# Side-chain swaps in a minibinder against Ribonuclease N1

The target was bacterial Ribonuclease N1: MARMAAIALLTVSAIGGPAHGYTRPYTPPESSTSTNREQASPTSVIPLSSLPVQAQDVHRRVLSGGPFRYRKDGDVFGNRERLLPRQTRGYYREYTVATPGERSRGARRLVCGGLLVKSPETCFYTADHYQSFQKIDPRR

The starting minibinder was: QPPMTKQEIEEAGFEVARLFAILEQMKKEPQLLESYELVLDRLEELMKQIKEDSEIAREYKKIAKEIYKEVKELYEKKKQ

Computed backbone of the complex, before any changes:
């Protein structure tokens, strides 16, 4: 297994790591059909620090594995409208972002994707109940 | 069927390295059972995509198989 360790060390050290708690995302070349469906969504990128404090709290809870406030938090998000990059079922999970003064779950959500639930590769924010998304930059 | 392009080979190497880093993280702390299943599925897809038409592609596929075996062992242990 020394060969595996050498390969991993080379790739990990080549670029600064992702934000704390994230796994490194993978985007293959455009010629690959298996991940070409990950075409960059026209979604804008938004700093984590500029989101409502409730969204920042939920994001922190995702990285720590909970606890969450709503029964549906952590459920698989199907991405049926394909507004997010295409991924296998189970890759995306949804979380409720509380809206102050709102009795219902409201329309604000966090959607995070990755192979390790507590170490997502990417997270997105929606304020309109999954009708549009902004990609979260967790380093800002 | 056509052989892997240089770009496809480089992509496979990057994916192998990424999955190795994920394995190392899984060794450090337990994951949800679903995470093991997702990782195993991704490794199966990768091994299926790698054509053994060059020495380096064969090496990447061999490493992917080794990672698969280790993740499978962790998965079975977690299920106990």
């Amino acid at each position: 297994m020394a060969r595996m360790a050498a390969i991993a060390l080379l790739t990990v050290s080549a670029i600064g790591g992702p934000a704390h708690g994230y796994t490194r995302p993978y985007t293959p070349p455009e010629s690959s059909t298996s991940t070409n469906r990950e075409q960059a969504s026209p979604t804008s990128v938004i700093p984590l620090s500029s989101l409502p404090v409730q969204a920042q709290d939920v994001h922190r809870r995702v990285l720590s594995g909970g606890p969450f406030r709503y029964r549906k938090d952590g459920d698989v998000f199907g991405n049926r409208e394909r507004l997010l990059p295409r991924q296998t079922r189970g890759y995306y999970r949804e979380y409720t972002v509380a809206t102050p003064g709102e009795r219902s779950r409201g329309a604000r959500r966090l959607v995070c994707g990755g192979l390790l639930v507590k170490s997502p590769e990417t997270c997105f924010y929606t304020a309109d109940h999954y009708q549009s998304f902004q990609k979260i930059d967790p380093r800002r | 069927q056509p052989p892997m392009t240089k770009q496809e080979i480089e992509e496979a190497g990057f994916e192998v390295a990424r999955l190795f880093a994920i394995l190392e993280q899984m060794k450090k702390e337990p994951q949800l059972l679903e995470s093991y299943e997702l990782v195993l599925d991704r490794l199966e897809e990768l091994m299926k995509q790698i054509k053994e038409d060059s020495e380096i592609a064969r090496e990447y596929k061999k490493i992917a198989k080794e990672i698969y075996k280790e993740v499978k062992e962790l998965y079975e242990k977690k299920k106990q």

All structures and binding outcomes were predicted from modelled interfaces, and none was measured.

## The first and second helices

The first round swapped Glu24→Gln in binder helix 1. Of the two, the starting sequence and the variant, neither was the better predicted binder. Neither side chain kept a steady hold on the target, and the start remained the parent sequence.

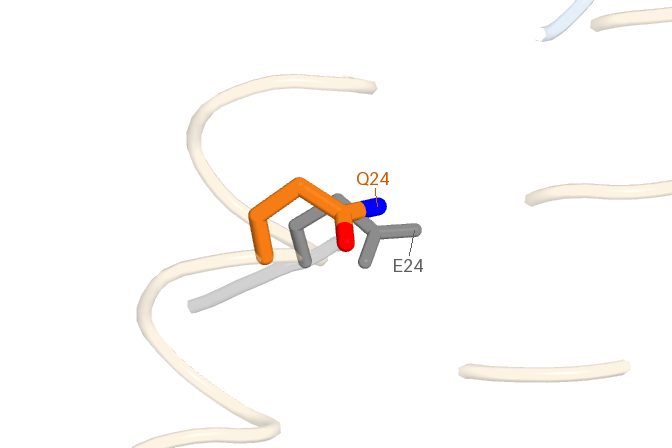
Glu24→Gln, with the old side chain gray and the new orange; target residues, blue elsewhere, are too distant to appear. Each close-up shows one of several predicted models, with close polar atoms joined by dashes; the description keeps to bonds found in a majority of the models.

With Arg18→Val, also in helix 1, the predicted interaction suffered greatly. The arginine had hydrogen-bonded to the backbone of target Arg24, rested against Tyr26 and formed a salt bridge with Glu121. Valine lacks both the reach and the charge, which may explain why the variant could not be placed reliably.

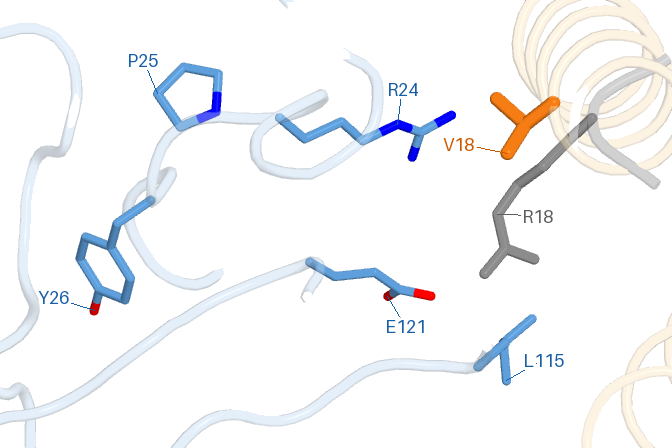
Arg18→Val among target Arg24, Tyr26 and Glu121.

A variant combining Asp41→Glu, Glu45→Arg and Gln49→Ala in helix 2 with Lys78→Ala in helix 3 was judged a better predicted binder than the parent sequence. The longer Glu41 reached target Thr88 with a hydrogen bond. As the pose shifted, binder Glu29 and Arg42 formed salt bridges with target Lys118 and Glu121, although other contacts lapsed. All four swaps were carried forward, their separate contributions unknown.

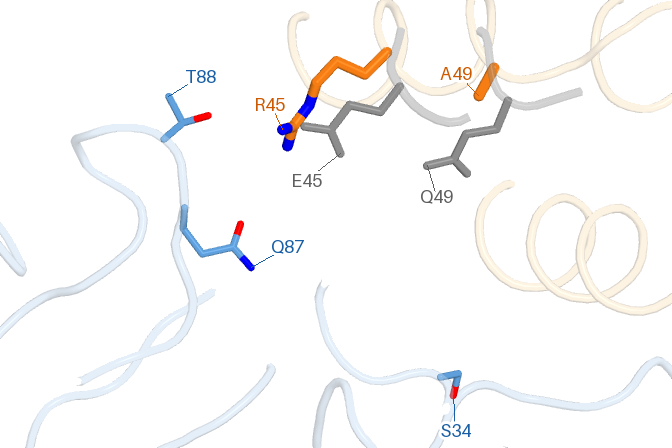
Gln49→Ala and Glu45→Arg with target Ser34, Gln87 and Thr88.

## The binder loop and its flanking helices

Between the parent sequence and Glu34→Thr, near the start of helix 2, the better predicted binder was the variant. A salt bridge to target Arg93 gave way to hydrogen bonds with Arg93 and the backbone of Gly114 and Leu115, plus packing from Leu115 to Val117. The shorter side chain plausibly let the backbones approach, and Thr34 was kept.

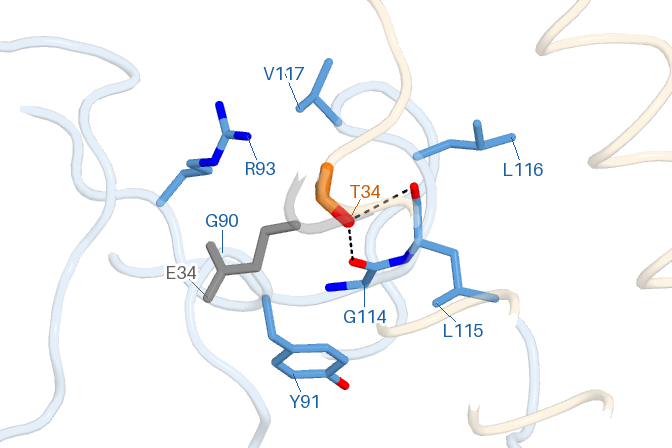
Glu34→Thr with target Arg93 and Gly114 to Val117, the old binder overlaid on the new pose.

The modelled interaction suffered heavily when Gln25→Arg, Leu32→Asp and Lys72→Leu accompanied the reversal Thr34→Glu. The pose moved, and binder positions 32 and 34 lost their backbone hydrogen bonds to target Val117 and Leu115. Undoing the previous swap probably contributed, though the others may have too.

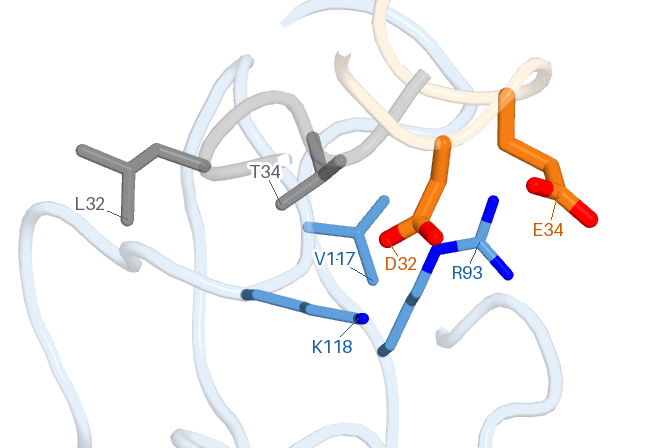
Thr34→Glu and Leu32→Asp with target Arg93, Val117 and Lys118, the old binder overlaid on the new pose.

Glu8→Asp, Leu33→Lys, Arg42→Met and Glu59→Phe were assessed together against the parent sequence, and predicted binding was judged far worse. No dependable pose emerged. Methionine could not preserve the salt bridge from binder Arg42 to target Glu121, one possible cause among the four swaps.

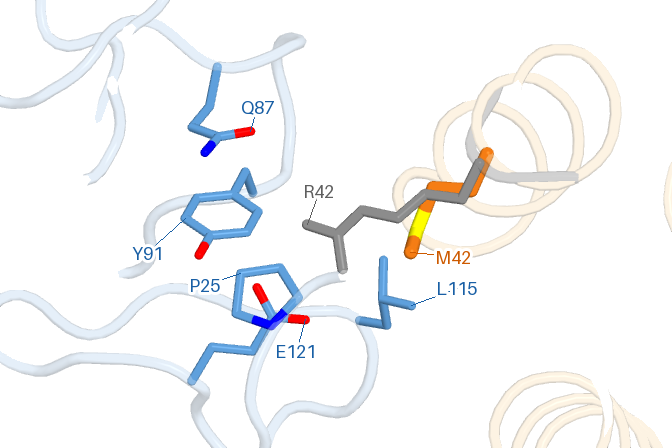
Arg42→Met, overlaid on the earlier pose, with target Tyr91, Leu115 and Glu121.

Of the parent sequence and a variant bearing Ala12→His, Phe14→Leu and Glu15→Ile in helix 1 with Leu32→Met in the loop, the parent was by far the better predicted binder. Met32 kept the backbone bond to target Val117, and Ile15 still lay against target Tyr26. Binder Glu8 and Leu46 lost contact with target Pro29 and Tyr26, but no single cause stood out.

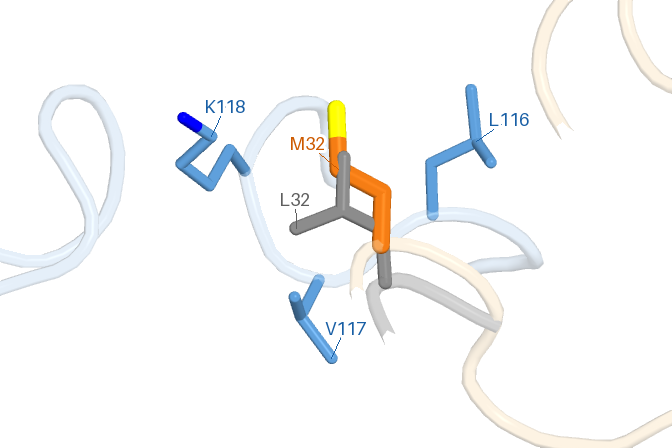
Leu32→Met with target Leu116, Val117 and Lys118.

With Leu33→Phe, at the start of helix 2, the computed interaction suffered severely. Both residues only grazed target Leu115 and Leu116, but the binder's neighbouring Thr34 lost its packing against target Leu116 and Val117. The bulky ring may have disturbed that close fit.

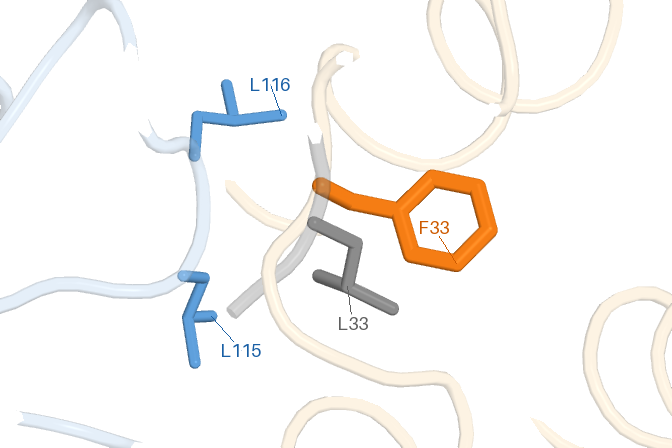
Leu33→Phe with target Leu115 and Leu116.

When Thr34→His was weighed against the parent sequence, its predicted binding was judged about equivalent. In a shifted pose, histidine left the target's Leu115 segment to hydrogen-bond with the Arg89 backbone and lean on Gly90. Regained contacts, including the bridge from binder Glu29 to target Lys118, may have compensated. Thr34 stayed.

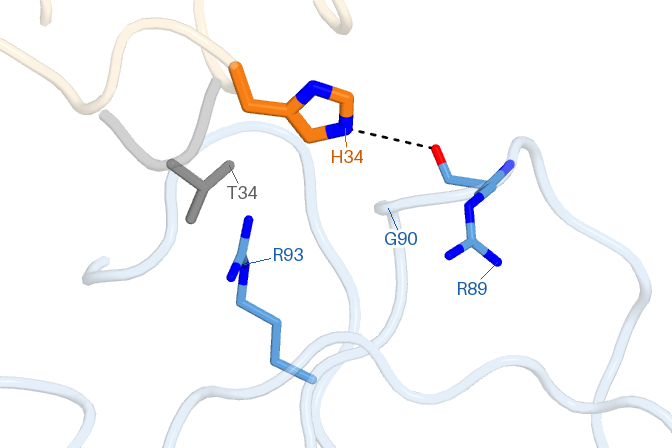
Thr34→His with target Arg89, Gly90 and Arg93, the old binder overlaid on the new pose.

The next round combined Val16→Ile, Arg42→Trp and Ala49→Met. Of the two designs, the parent sequence was much the better predicted binder. In the parent, Arg42 met target Leu115 and Glu121, and Ala49 sat against target Tyr26. The variant had no trustworthy pose, so lost charge and added bulk remained only candidate explanations.

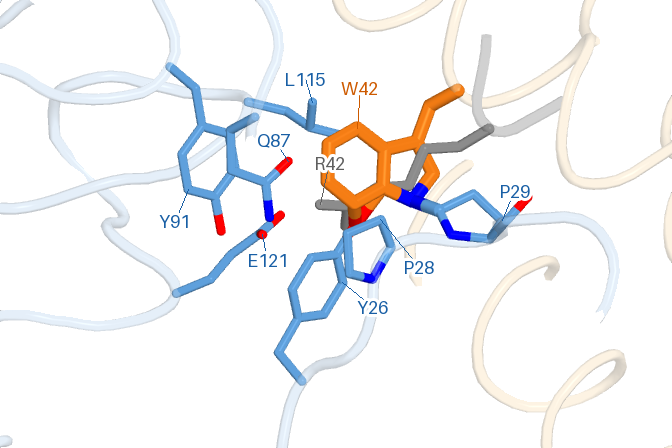
Arg42→Trp with target Tyr26, Tyr91, Leu115 and Glu121.

The predicted interaction was essentially unaffected by Phe14→Leu, Phe20→Tyr, Leu33→Glu and Thr34→Asn together. Asn34 hydrogen-bonded to target Arg93 without threonine's wider network, and the ring at binder position 20 moved from target Ile7 to Met4. A bond from binder Ser35 to the target's Leu115 backbone may have helped offset the losses. None of the swaps was kept.

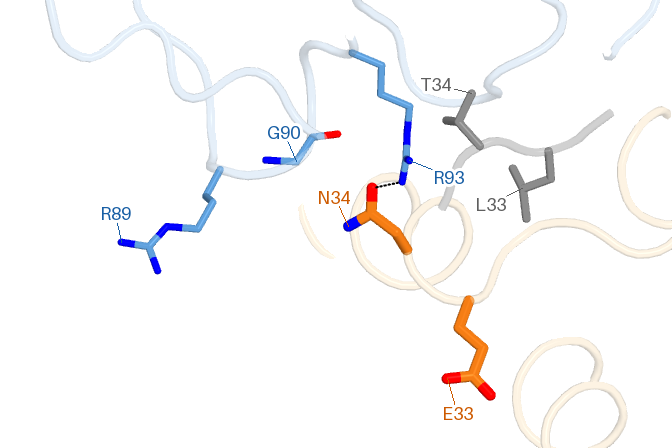
Thr34→Asn and Leu33→Glu with target Arg89, Gly90 and Arg93, the old binder overlaid on the new pose.

## The middle of the first helix

Glu15→Met was compared with the parent sequence, and its computed binding was judged far worse. Methionine lay against target Tyr26 as glutamate had, and binder Glu11 even gained a salt bridge to target Arg24. The contacts did not explain the decline.

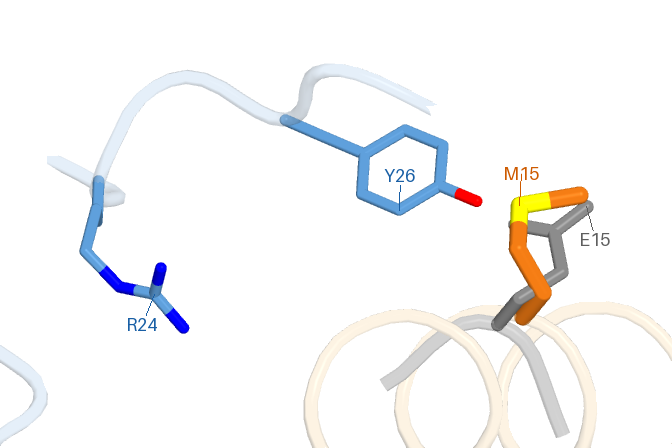
Glu15→Met with target Arg24 and Tyr26.

Between the parent sequence and Val16→Ile, now made alone, the better predicted binder was the parent. Isoleucine reached target Leu10, where valine had no lasting partner, while binder Glu8 parted from target Pro29. An extra hydrophobic contact was thus no guarantee of improvement.

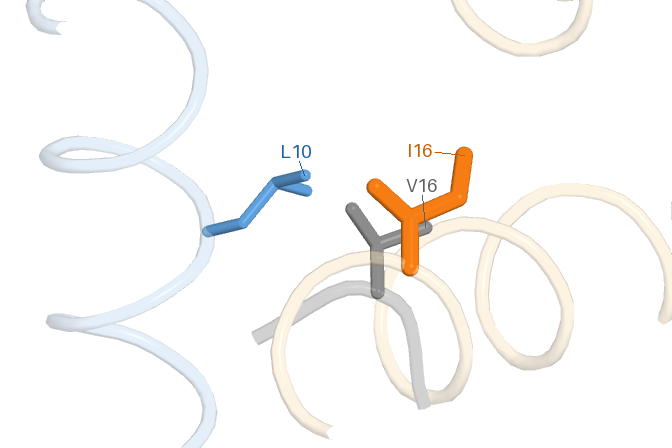
Val16→Ile beside target Leu10.

## Around target Arg93 and Leu116

With Leu32→Glu in the binder loop, the predicted interaction benefited. Glutamate still touched target Val117 but gave up the backbone bond to it. In the shifted pose, binder Thr34 traded its bonds to the target backbone for one to Arg93, and binder Glu29 and Gln31 regained target Lys118 and Leu116. An acid may suit this positively charged neighbourhood, although Asp32 had not rescued an earlier combination. Glu32 was carried forward.

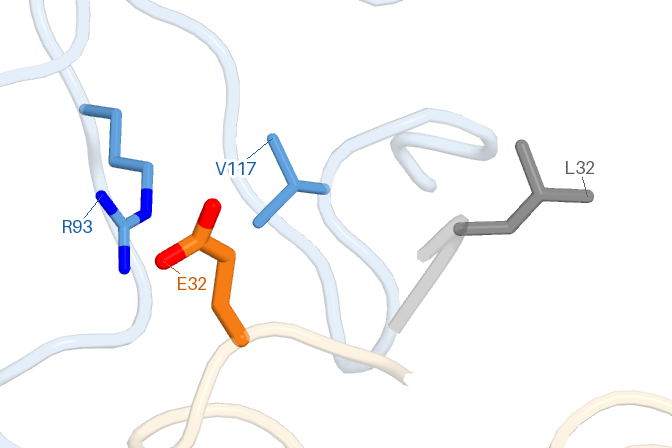
Leu32→Glu with target Arg93 and Val117, the old binder overlaid on the new pose.

Ser35→Asn in helix 2 was set against the new parent sequence, and its predicted binding was judged much the same. Both polar side chains hydrogen-bonded to the backbone of target Leu115, which probably made them interchangeable. Serine was retained.

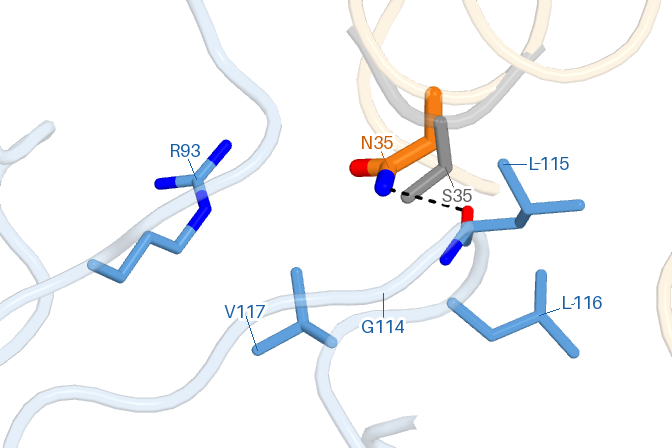
Ser35→Asn with target Arg93 and Gly114 to Val117.

Of the parent sequence and a variant with Glu24→Gln and Met26→Ile in helix 1 and Ile56→Gln in helix 3, the better predicted binder was the variant. Ile26 preserved methionine's contact with target Leu116, while positions 24 and 56 had no steady partner before or after. The pose shifted, and binder Glu32 left target Val117 for a salt bridge with Arg93. All three swaps were kept; none could be credited individually, though Glu24→Gln alone had earlier made little difference.

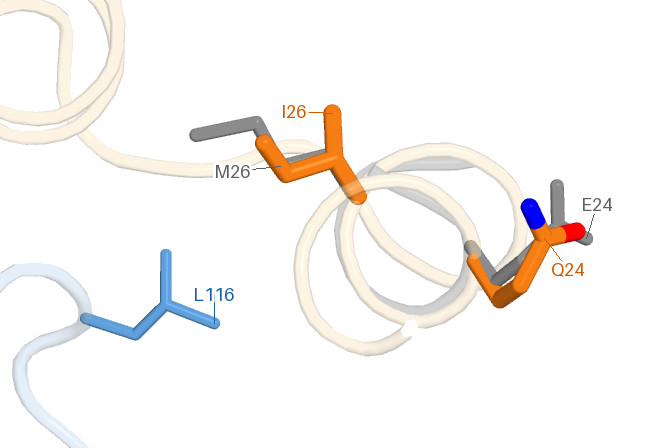
Met26→Ile and Glu24→Gln with target Leu116.

## The target's amino-terminal segment

Under Phe14→Glu and Phe20→Tyr in helix 1, with Glu66→Lys and Glu70→Gln in helix 3, the modelled interaction was largely unaffected. Glu14 gained a salt bridge to target Arg24, but Tyr20 lost phenylalanine's packing against target Met4 and Ala8, and Lys66 brought a like charge near target Arg3. These effects may have cancelled, and the parent sequence stood.

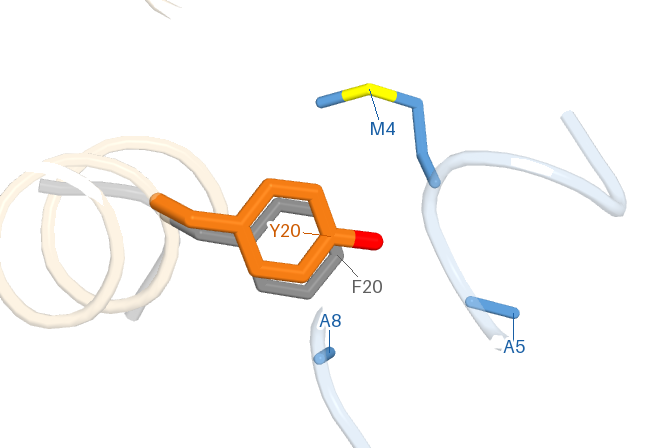
Phe20→Tyr with target Met4, Ala5 and Ala8.

Glu8→Tyr, early in helix 1, was judged about equivalent to the parent sequence in predicted binding. Glutamate had rested on target Pro29, whereas tyrosine merely brushed Tyr26, Thr27 and Pro29. The ring apparently found no snug site, and it was not adopted.

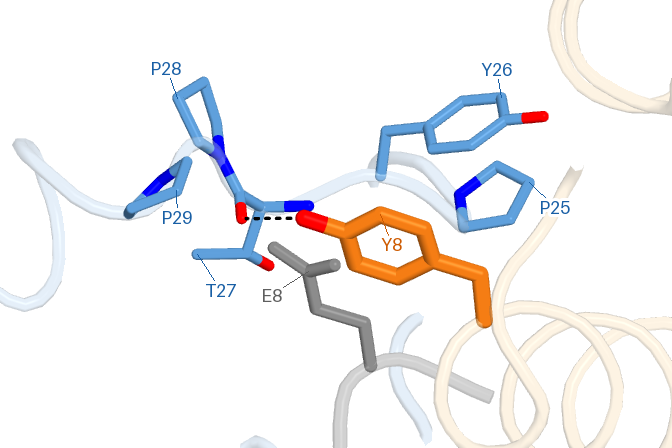
Glu8→Tyr with target Pro25 to Pro29.

## The interface as a whole

The best design came from the Glu24→Gln, Met26→Ile and Ile56→Gln round and inherited Glu32, Thr34, Glu41, Arg45, Ala49 and Ala78. Its interface was modelled with confidence, and it was predicted to bind far better than the start.

Its sequence was: QPPMTKQEIEEAGFEVARLFAILQQIKKEPQELTSYELVLERLERLMKAIKEDSEQAREYKKIAKEIYKEVKELYEKAKQ

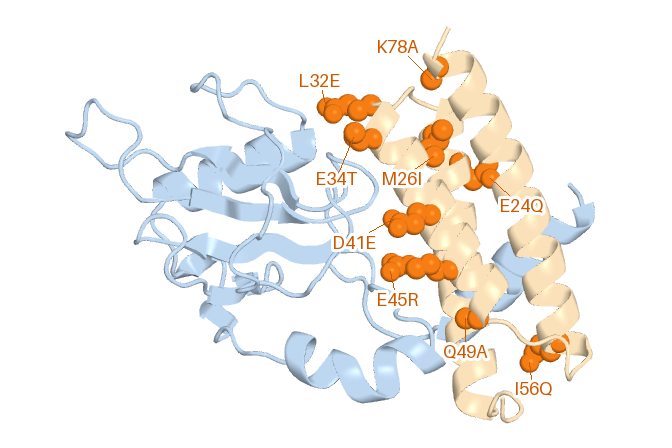
The final complex, with the target pale blue, the binder pale orange and side chains that differ from the start as orange spheres.

The predictions favored a binder that surrounded target Leu115 and Leu116 with aliphatic side chains, here Ile22, Ile26, Leu38 and Val39. Around these lay binder acids at positions 29 and 32, paired with target Lys118 and Arg93, and a glutamate at 41 long enough to reach target Thr88. Uncharged hydrogen-bonding residues suited binder positions 34 and 35. Arginine was favored at 18, against the target's Arg24 backbone, and probably at 42, opposite target Glu121, although 42 was never changed alone. Binder Phe20, Tyr60 and Ile63 covered the target's amino-terminal helix.

On the binder, the predictions disfavored valine at 18, phenylalanine at 33, glutamate at 34 and isoleucine at 16. They also argued for keeping Glu15 beside target Tyr26, since both variants with a hydrophobic residue there fared far worse.